# Side-chain recognition between a minibinder and a MarR-type protein

The target is an HTH marR-type domain-containing protein from Actinomycetes.

Target sequence: MTIENPRPGPPETSPSIVLLTLAHRIEAELGTALTPLGLTVSRLGLLGHIAGVPGASFSDLARMSGITVQSVHTAVKALSGAGLVRDNTARAGSASAIEITSEGARLMREAMKAVAGVDERLFGPDADPIQRQVADAVRAAFGGPPRP

Starting minibinder sequence: SLPFLFFYFFLVRHGIDLRNVDARTIRKVIRALSELERAFKRTRGKTERSRRVLRAFRRVKRKLRRALRNGEKLSREEIRAFHALFVLILR

Computed backbone of the complex, before any changes:
């Protein structure tokens, strides 16, 4: 038996690194699930802001999303071209309103189903017990009815 | 951007559609905030930050209850306050 260079094995756990690694995996799974809908996680996030806060301006959306106003403008233009939002920015004398359309609302419902599917796979009854415990902590912290 | 997806999911779970501004919607928002406040109390420590957040919950609920008493619609300002409170608890 040859021990040329025994590996130092300091036992350490960084909750930040582990959670970041899990978060990257979750984001990848969400991205894959959203692809058939023509959405990215980023675009779903913007659409969720518009649906959840009716009448938001470009400035509001940029602030809430943490991206530049130019990036919001580009994303809203793409969503509008796809018929998912309506841009009423041309209204004189007041802040413009970005509104979700009927088709945008339908797509949000499909996206919610896709997210629920990812949640069931990653955090449901057959998931790794550690991931189930993480989900239980999240539910406890943010409320909501128990599952039926 | 992901916290706002959580907000939207929360609205749907509680049967809240913020394009509707009637008294029934206001009551649903108050109920949803009360459930969230109870969960916050149970899971967070007694810190100065936690006390500020709980005061914010009470302030927003008082505004909503006043709107109900006065027969008023859910205002855009109240919707923003509701959303801001939801963001606050994630910090």
């Amino acid at each position: 038996m040859t021990i040329e260079n025994p590996r130092p094995g300091p036992p350490e756990t960084s909750p930040s690194i582990v959670l970041l690694t899990l978060a990257h995996r979750i984001e990848a799974e969400l991205g894959t699930a959203l692809t058939p809908l023509g959405l990215t996680v980023s675009r779903l996030g913007l659409l969720g802001h518009i649906a959840g806060v009716p009448g938001a301006s470009f400035s509001d959306l940029a602030r809430m999303s943490g991206i530049t106003v130019q990036s919001v403008h580009t994303a809203v233009k793409a969503l509008s071209g796809a018929g998912l939002v309506r841009d009423n920015t041309a209204r004189a004398g007041s802040a413009s309103a970005i509104e979700i359309t009927s088709e945008g609302a339908r797509l949000m419902r499909e996206a919610m189903k896709a997210v629920a599917g990812v949640d069931e796979r990653l955090f449901g009854p057959d998931a790794d017990p550690i991931q189930r415990q993480v989900a239980d902590a999240v539910r406890a912290a943010f409320g909501g009815p128990p599952r039926p | 951007s992901l916290p706002f997806l959580f907000f939207y999911f929360f609205l749907v779970r509680h049967g809240i559609d913020l394009r509707n501004v009637d008294a029934r919607t206001i009551r649903k928002v108050i109920r949803a905030l009360s459930e969230l406040e109870r969960a916050f109390k149970r899971t967070r420590g007694k810190t100065e930050r936690s006390r500020r957040v709980l005061r914010a919950f009470r302030r927003v609920k008082r505004k909503l209850r006043r709107a109900l008493r006065n027969g008023e619609k859910l205002s855009r300002e109240e919707i923003r306050a509701f959303h801001a409170l939801f963001v606050l608890i994630l910090r």

All structures and binding outcomes here are computational estimates, and none has been measured.

## 1. Ser1 and Arg13

The first variant puts methionine in place of the binder's N-terminal Ser1 and glutamate in place of Arg13 in helix 1. The serine grazes target Gly45 and His49, and the arginine skims target Gly143 to Pro145. In silico, affinity is on par with the starting sequence, which remains the working design.

Met1 rests on target Leu46, and Glu13 forms a salt bridge with target Arg147. Binder Arg76, however, loses a hydrogen bond to the backbone of target Pro54, so gains and losses may cancel.

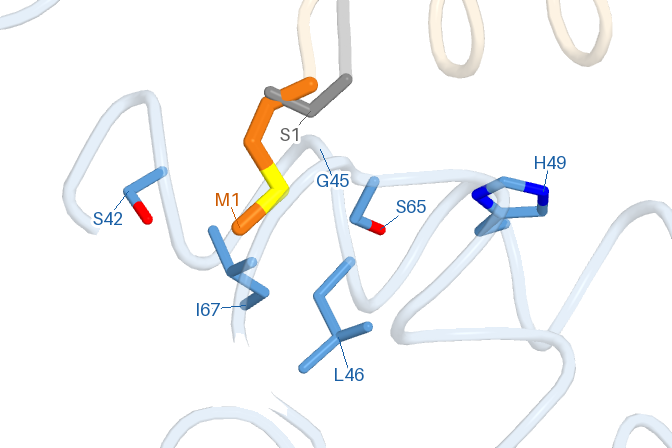
Methionine (orange) in place of Ser1 (gray), with target residues including Gly45, Leu46 and His49 in blue. Throughout, dashed lines are the polar contacts of just the one model drawn; some don't hold up in repeat predictions, and the text doesn't count them.

## 2. Phe4 and Leu18

Glycine goes in place of Phe4, which lies against target His49 and Met64, and proline in place of Leu18, a loop residue brushing target Gly52. Given these mutations, binding is expected to improve, and both enter the working design.

The Gly4 backbone hydrogen-bonds to target His49, as does binder His83. Pro18 covers target Gly52 and Pro54, and binder Tyr8 reaches target Gly48. Removing the bulky ring may let helix 1 settle closer, although neither mutation's contribution is isolated.

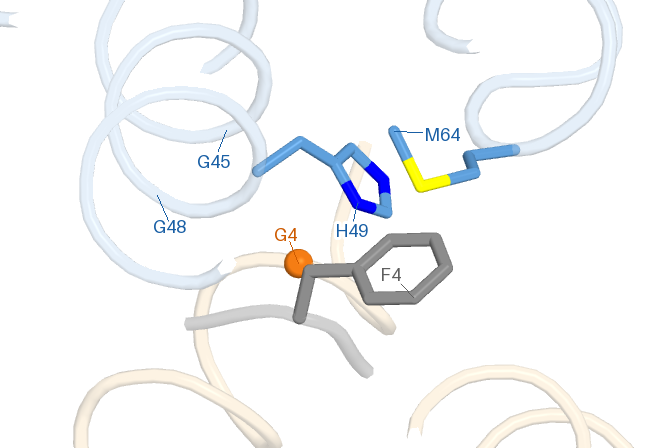
Glycine in place of Phe4, with target Gly45, Gly48, His49 and Met64.

## 3. Arg13

This variant has proline in place of Arg13, which only skims target Phe142, Gly143 and Gly144. The mutation is predicted to make a far looser binder and is set aside.

No reliable model of the complex emerges. Proline lacks the amide hydrogen used in helical hydrogen bonding, so it plausibly distorts this end of helix 1.

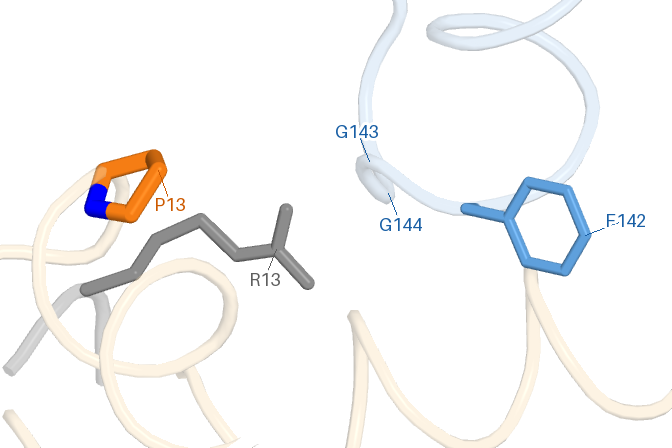
Proline in place of Arg13, with target Phe142, Gly143 and Gly144.

## 4. Tyr8 and Arg19

Phenylalanine stands in place of Tyr8, which contacts target Gly48, Ala51 and Met108, and aspartate in place of Arg19, a loop residue resting on target Pro54. Think of the pair as a downgrade to predicted binding; neither is kept.

Phe8 meets target Ala51, Met108 and Met112 but leaves Gly48. Asp19 finds no lasting partner, and binder Pro18 slips off target Gly52. Either the missing hydroxyl or the disengaged loop could be responsible.

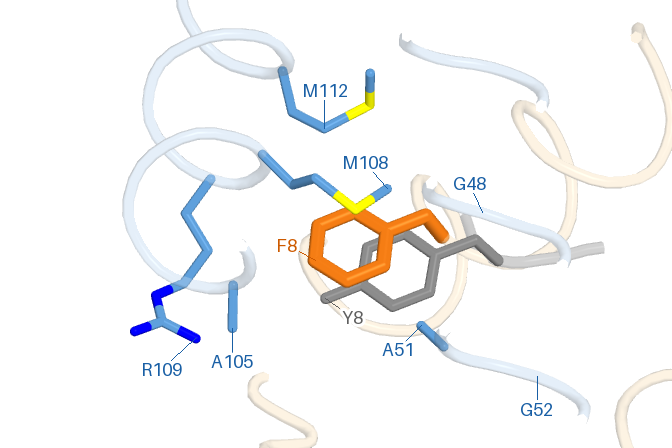
Phenylalanine in place of Tyr8, with target Gly48, Ala51, Met108 and Met112.

## 5. Phe6 and Ala39

Glutamate goes in place of Phe6, which presses on target Phe142, and tryptophan in place of Ala39, a helix 2 residue grazing target Ala140, Ala141 and Gly143. As modelled, the pair leaves complex formation essentially unaffected, and the working design stands.

Glu6 makes no stable contact, while Trp39 spreads over target Ala141 to Gly144 and hydrogen-bonds to their backbone. One aromatic ring may be compensating for the loss of another on the same patch.

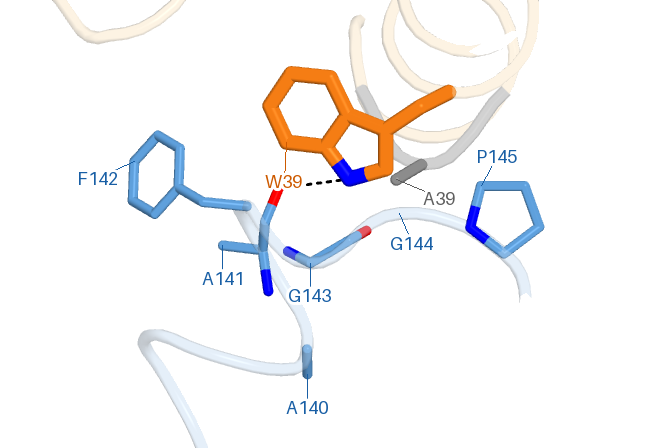
Tryptophan in place of Ala39, with target Ala140 through Pro145.

## 6. Val12

Here methionine sits in place of Val12, a helix 1 residue touching target Met112. The computed consequence is preserved binding, and valine stays.

Met12 meets the same target methionine and nothing more, which suggests that the shorter hydrophobic side chain already suffices.

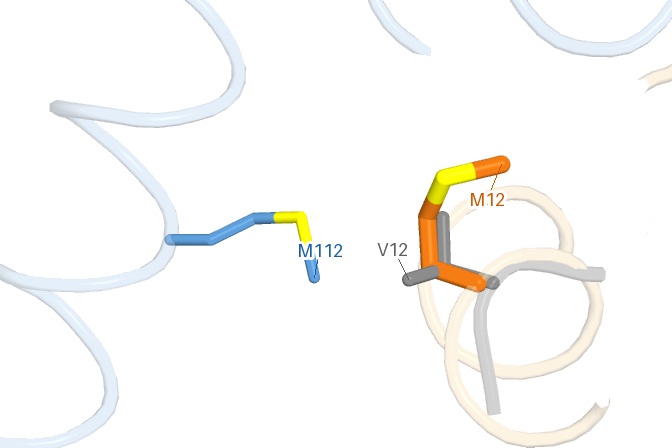
Methionine in place of Val12, with target Met112.

## 7. Pro18 and Arg44

Leucine goes in place of both Pro18, which covers target Gly52 and Pro54, and Arg44, a loop residue hydrogen-bonded to the backbone of target Ala141. Computed affinity is level with the working design, which is retained.

Leu18 holds only target Pro54 and Leu44 disengages, while binder Phe40 gains contact with target Phe142. The arginine's hydrogen bond appears dispensable in this combination.

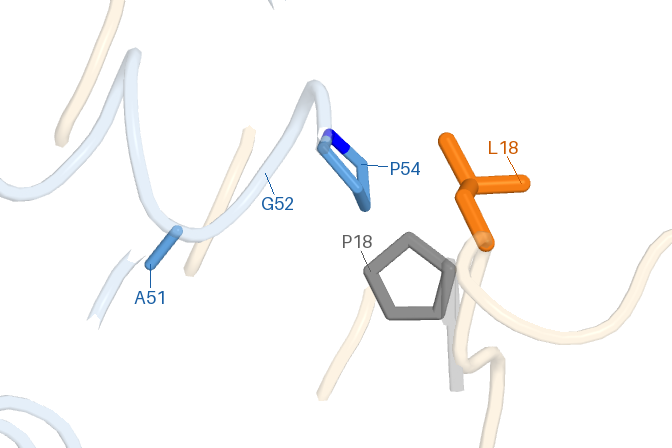
Leucine in place of Pro18, with target Ala51, Gly52 and Pro54.

## 8. Arg13

This variant carries threonine in place of Arg13, at the fringe of target Phe142 to Gly144. Given this mutation, binding is expected to diminish, so arginine remains.

Thr13 has no persistent partner, but so little contact is lost that it hardly explains the decline. Threonine's branched side chain suits helices less well than arginine does and may unsettle helix 1.

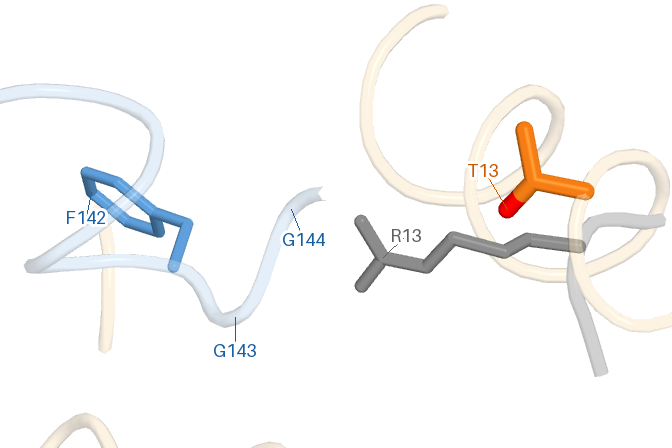
Threonine in place of Arg13, with target Phe142, Gly143 and Gly144.

## 9. Phe9 and His83

Leucine goes in place of Phe9, which lies on target Met112 and Val115, and aspartate in place of His83 in helix 4, which contacts target His49, Val53 and Met64. Together they are predicted to make a much looser binder, and both are dropped.

The complex cannot be modelled with confidence. Leucine may underfill the ring's site, and aspartate would bring a charge against largely nonpolar neighbors; either or both could matter.

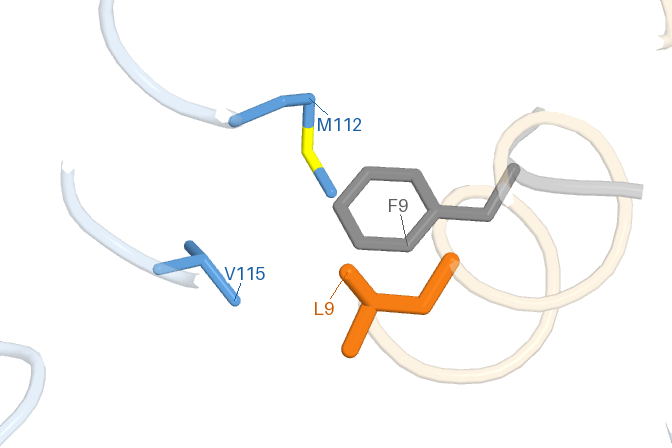
Leucine in place of Phe9, with target Met112 and Val115.

## 10. His83

Tyrosine stands in place of His83, which hydrogen-bonds to target His49 and leans on target Val53 and Met64. This amounts to an upgrade in predicted binding, and Tyr83 joins the working design.

Tyrosine touches the same three residues without the hydrogen bond. Elsewhere, binder Ser1 gains a backbone-to-backbone hydrogen bond with target Gly45, and binder Tyr8 reaches target Gly52. The larger ring may seat the binder in a way that also benefits helix 1.

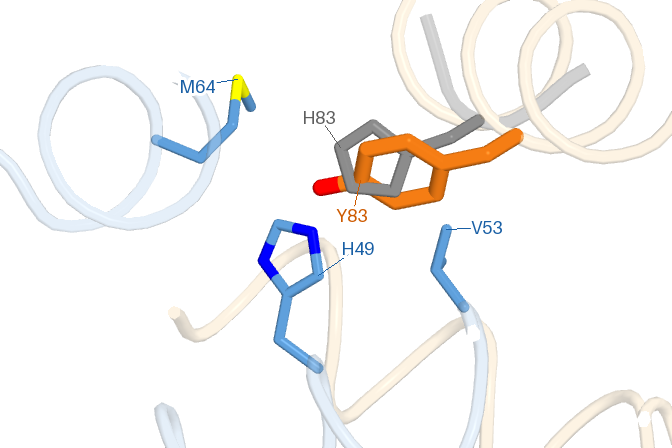
Tyrosine in place of His83, with target His49, Val53 and Met64.

## 11. Arg76 and Arg80

In helix 4, glutamine goes in place of Arg76, which grazes target Gly55 and Ala97, and asparagine in place of Arg80, which grazes target Gly55 and Asp60. The pair is predicted to leave complex formation about as favorable as before and is not adopted.

Gln76 hydrogen-bonds to the backbone of target Pro54, while Asn80 has no regular partner. These peripheral charges seem to contribute little.

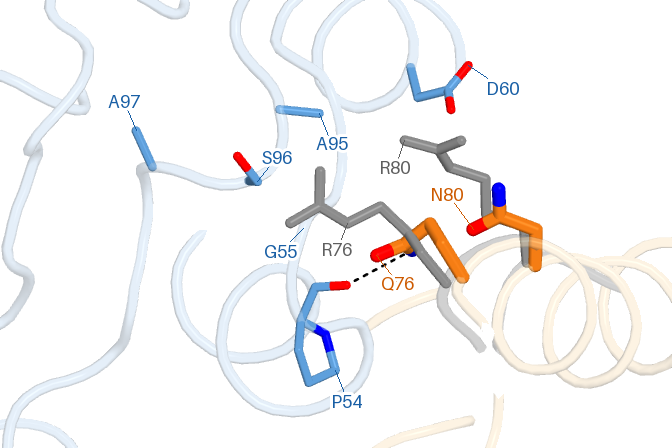
Glutamine in place of Arg76 and asparagine in place of Arg80, with target Pro54, Gly55, Asp60 and Ala97.

## 12. Pro18 and Arg76

Valine goes in place of Pro18, which covers target Gly52 and Pro54, and glutamine again in place of Arg76, near target Gly55 and Ala97. The modelled consequence is strengthened binding, and both mutations are carried forward.

Binder Val18, Gln76 and Ile79 now gather around target Pro54, and binder Ala39 meets target Phe142. Fuller enclosure of the target's proline ring is a plausible cause. Gln76 brings no net gain in variant 11, so the benefit may lie with valine or with the combination.

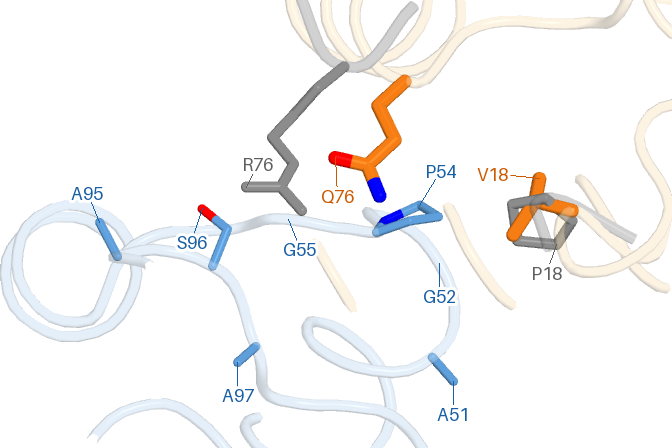
Valine in place of Pro18 and glutamine in place of Arg76, with target Gly52, Pro54, Gly55 and Ala97.

## 13. Ser1 and Arg13

Methionine in place of Ser1 and glutamate in place of Arg13 return on a new background. Ser1 now hydrogen-bonds to target Gly45, His49 and Ser65, while Arg13 skims target Phe142 to Gly144. In silico, affinity falls far below that of the working design, which is kept.

Met1 touches target Ser42 and hydrogen-bonds only to target His49, and Glu13 forms no salt bridge. The pair, neutral in variant 1, probably costs more here because serine now has a network to lose.

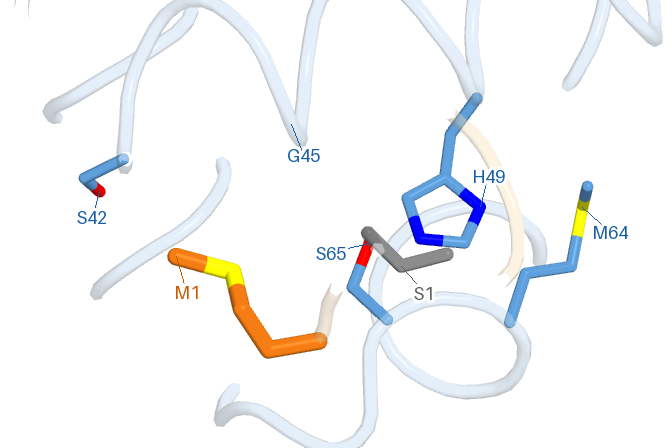
Methionine in place of Ser1, with target Ser42, Gly45, His49, Met64 and Ser65.

## 14. Ser1 and Tyr8

Threonine goes in place of Ser1, with its hydrogen-bond network, and leucine in place of Tyr8, which spans target Gly48, Ala51, Gly52 and Met108. Given both mutations, binding is expected to diminish greatly, and neither is retained.

Thr1 merely brushes serine's former partners. Leu8 shifts toward target Leu44 and Leu47, leaving Ala51 and Gly52. Threonine's extra methyl may crowd a tight site, and leucine may fit the target's glycine-rich helix face less well than a flat ring.

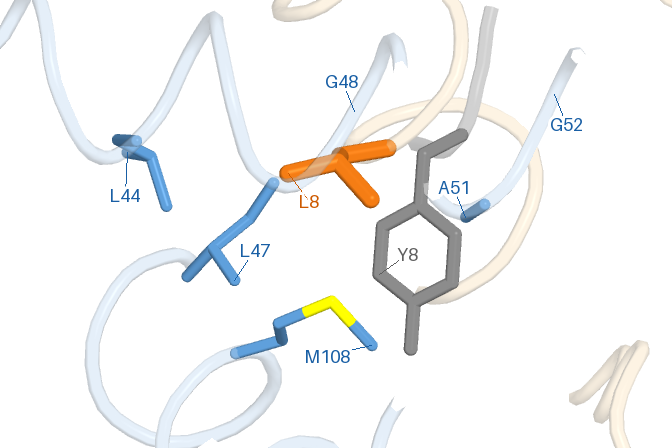
Leucine in place of Tyr8, with target Leu44, Leu47, Gly48, Ala51, Gly52 and Met108.

## 15. Tyr8 and Arg19

Leucine in place of Tyr8, on that same helix face, is now paired with lysine in place of Arg19, which grazes target Ile100, Thr101 and Ala105. The prediction is a far looser binder, and the working design is unchanged.

Leu8 again misses target Ala51 and Gly52, and binder Ser1 loses its hydrogen bonds to target Gly45 and Ser65. Lys19 stays positive and peripheral, so leucine is the likelier cause, though it is never tested alone.

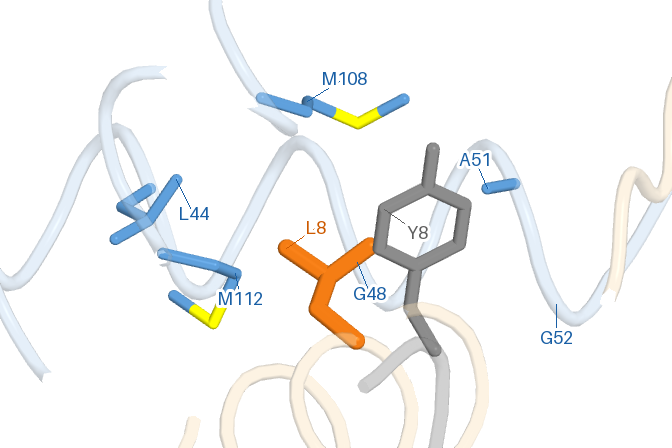
Leucine in place of Tyr8, with target Leu44, Gly48, Ala51, Gly52, Met108 and Met112.

## 16. Ser1

Tyrosine stands in place of Ser1, which nestles among target Gly45, His49, Met64 and Ser65. Think of this as a large downgrade to predicted binding; serine stays.

Tyr1 moves to target Val41 and Ser42 and hydrogen-bonds to target Glu27, while binder Pro3 and Val87 lose contact with target Met64. The ring is probably too large for serine's niche.

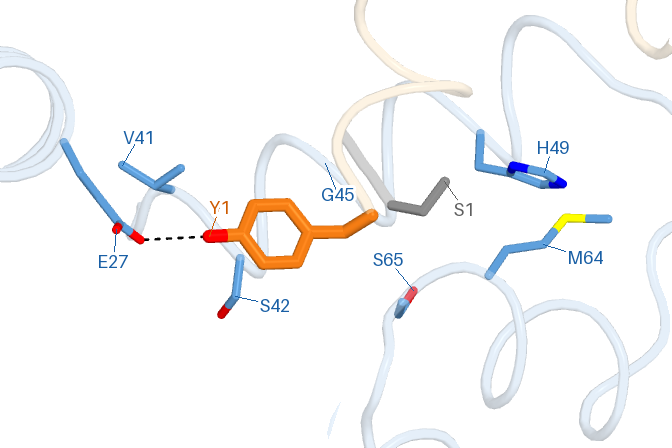
Tyrosine in place of Ser1, with target Glu27, Val41, Ser42, Gly45, His49, Met64 and Ser65.

## What the target wants from a binder

The best design is variant 12, predicted to bind far better than the start. It has glycine in place of Phe4, valine in place of Leu18, glutamine in place of Arg76 and tyrosine in place of His83.

Final sequence: SLPGLFFYFFLVRHGIDVRNVDARTIRKVIRALSELERAFKRTRGKTERSRRVLRAFRRVKRKLRRALRNGEKLSQEEIRAFYALFVLILR

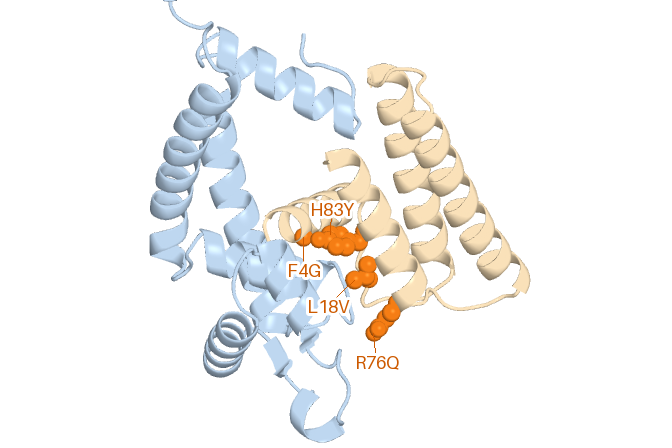
The final complex, with the target pale blue, the binder pale orange and side chains that differ from the start as orange spheres.

The predictions favor a helix 1 that lies close against the target from Gly45 to Gly52, with a small hydrogen-bonding serine just ahead of it at position 1, glycine at 4 and tyrosine at 8. They also favor tyrosine at 83 against target His49 and Val53, and Val18, Gln76 and Ile79 together around target Pro54.

Hydrophobic side chains carry most of the remaining modelled interface. Binder Phe9 and Val12 cover target Met112, and binder Phe6, Leu36, Phe86, Ile89 and Leu90 surround target Phe142, although most of these positions are never varied.

The predictions disfavor bulk at position 1 once its hydrogen bonds are established, and poor helix formers at 13. On the evidence of paired mutations, they also argue against leucine at 8 and against combining leucine at 9 with aspartate at 83.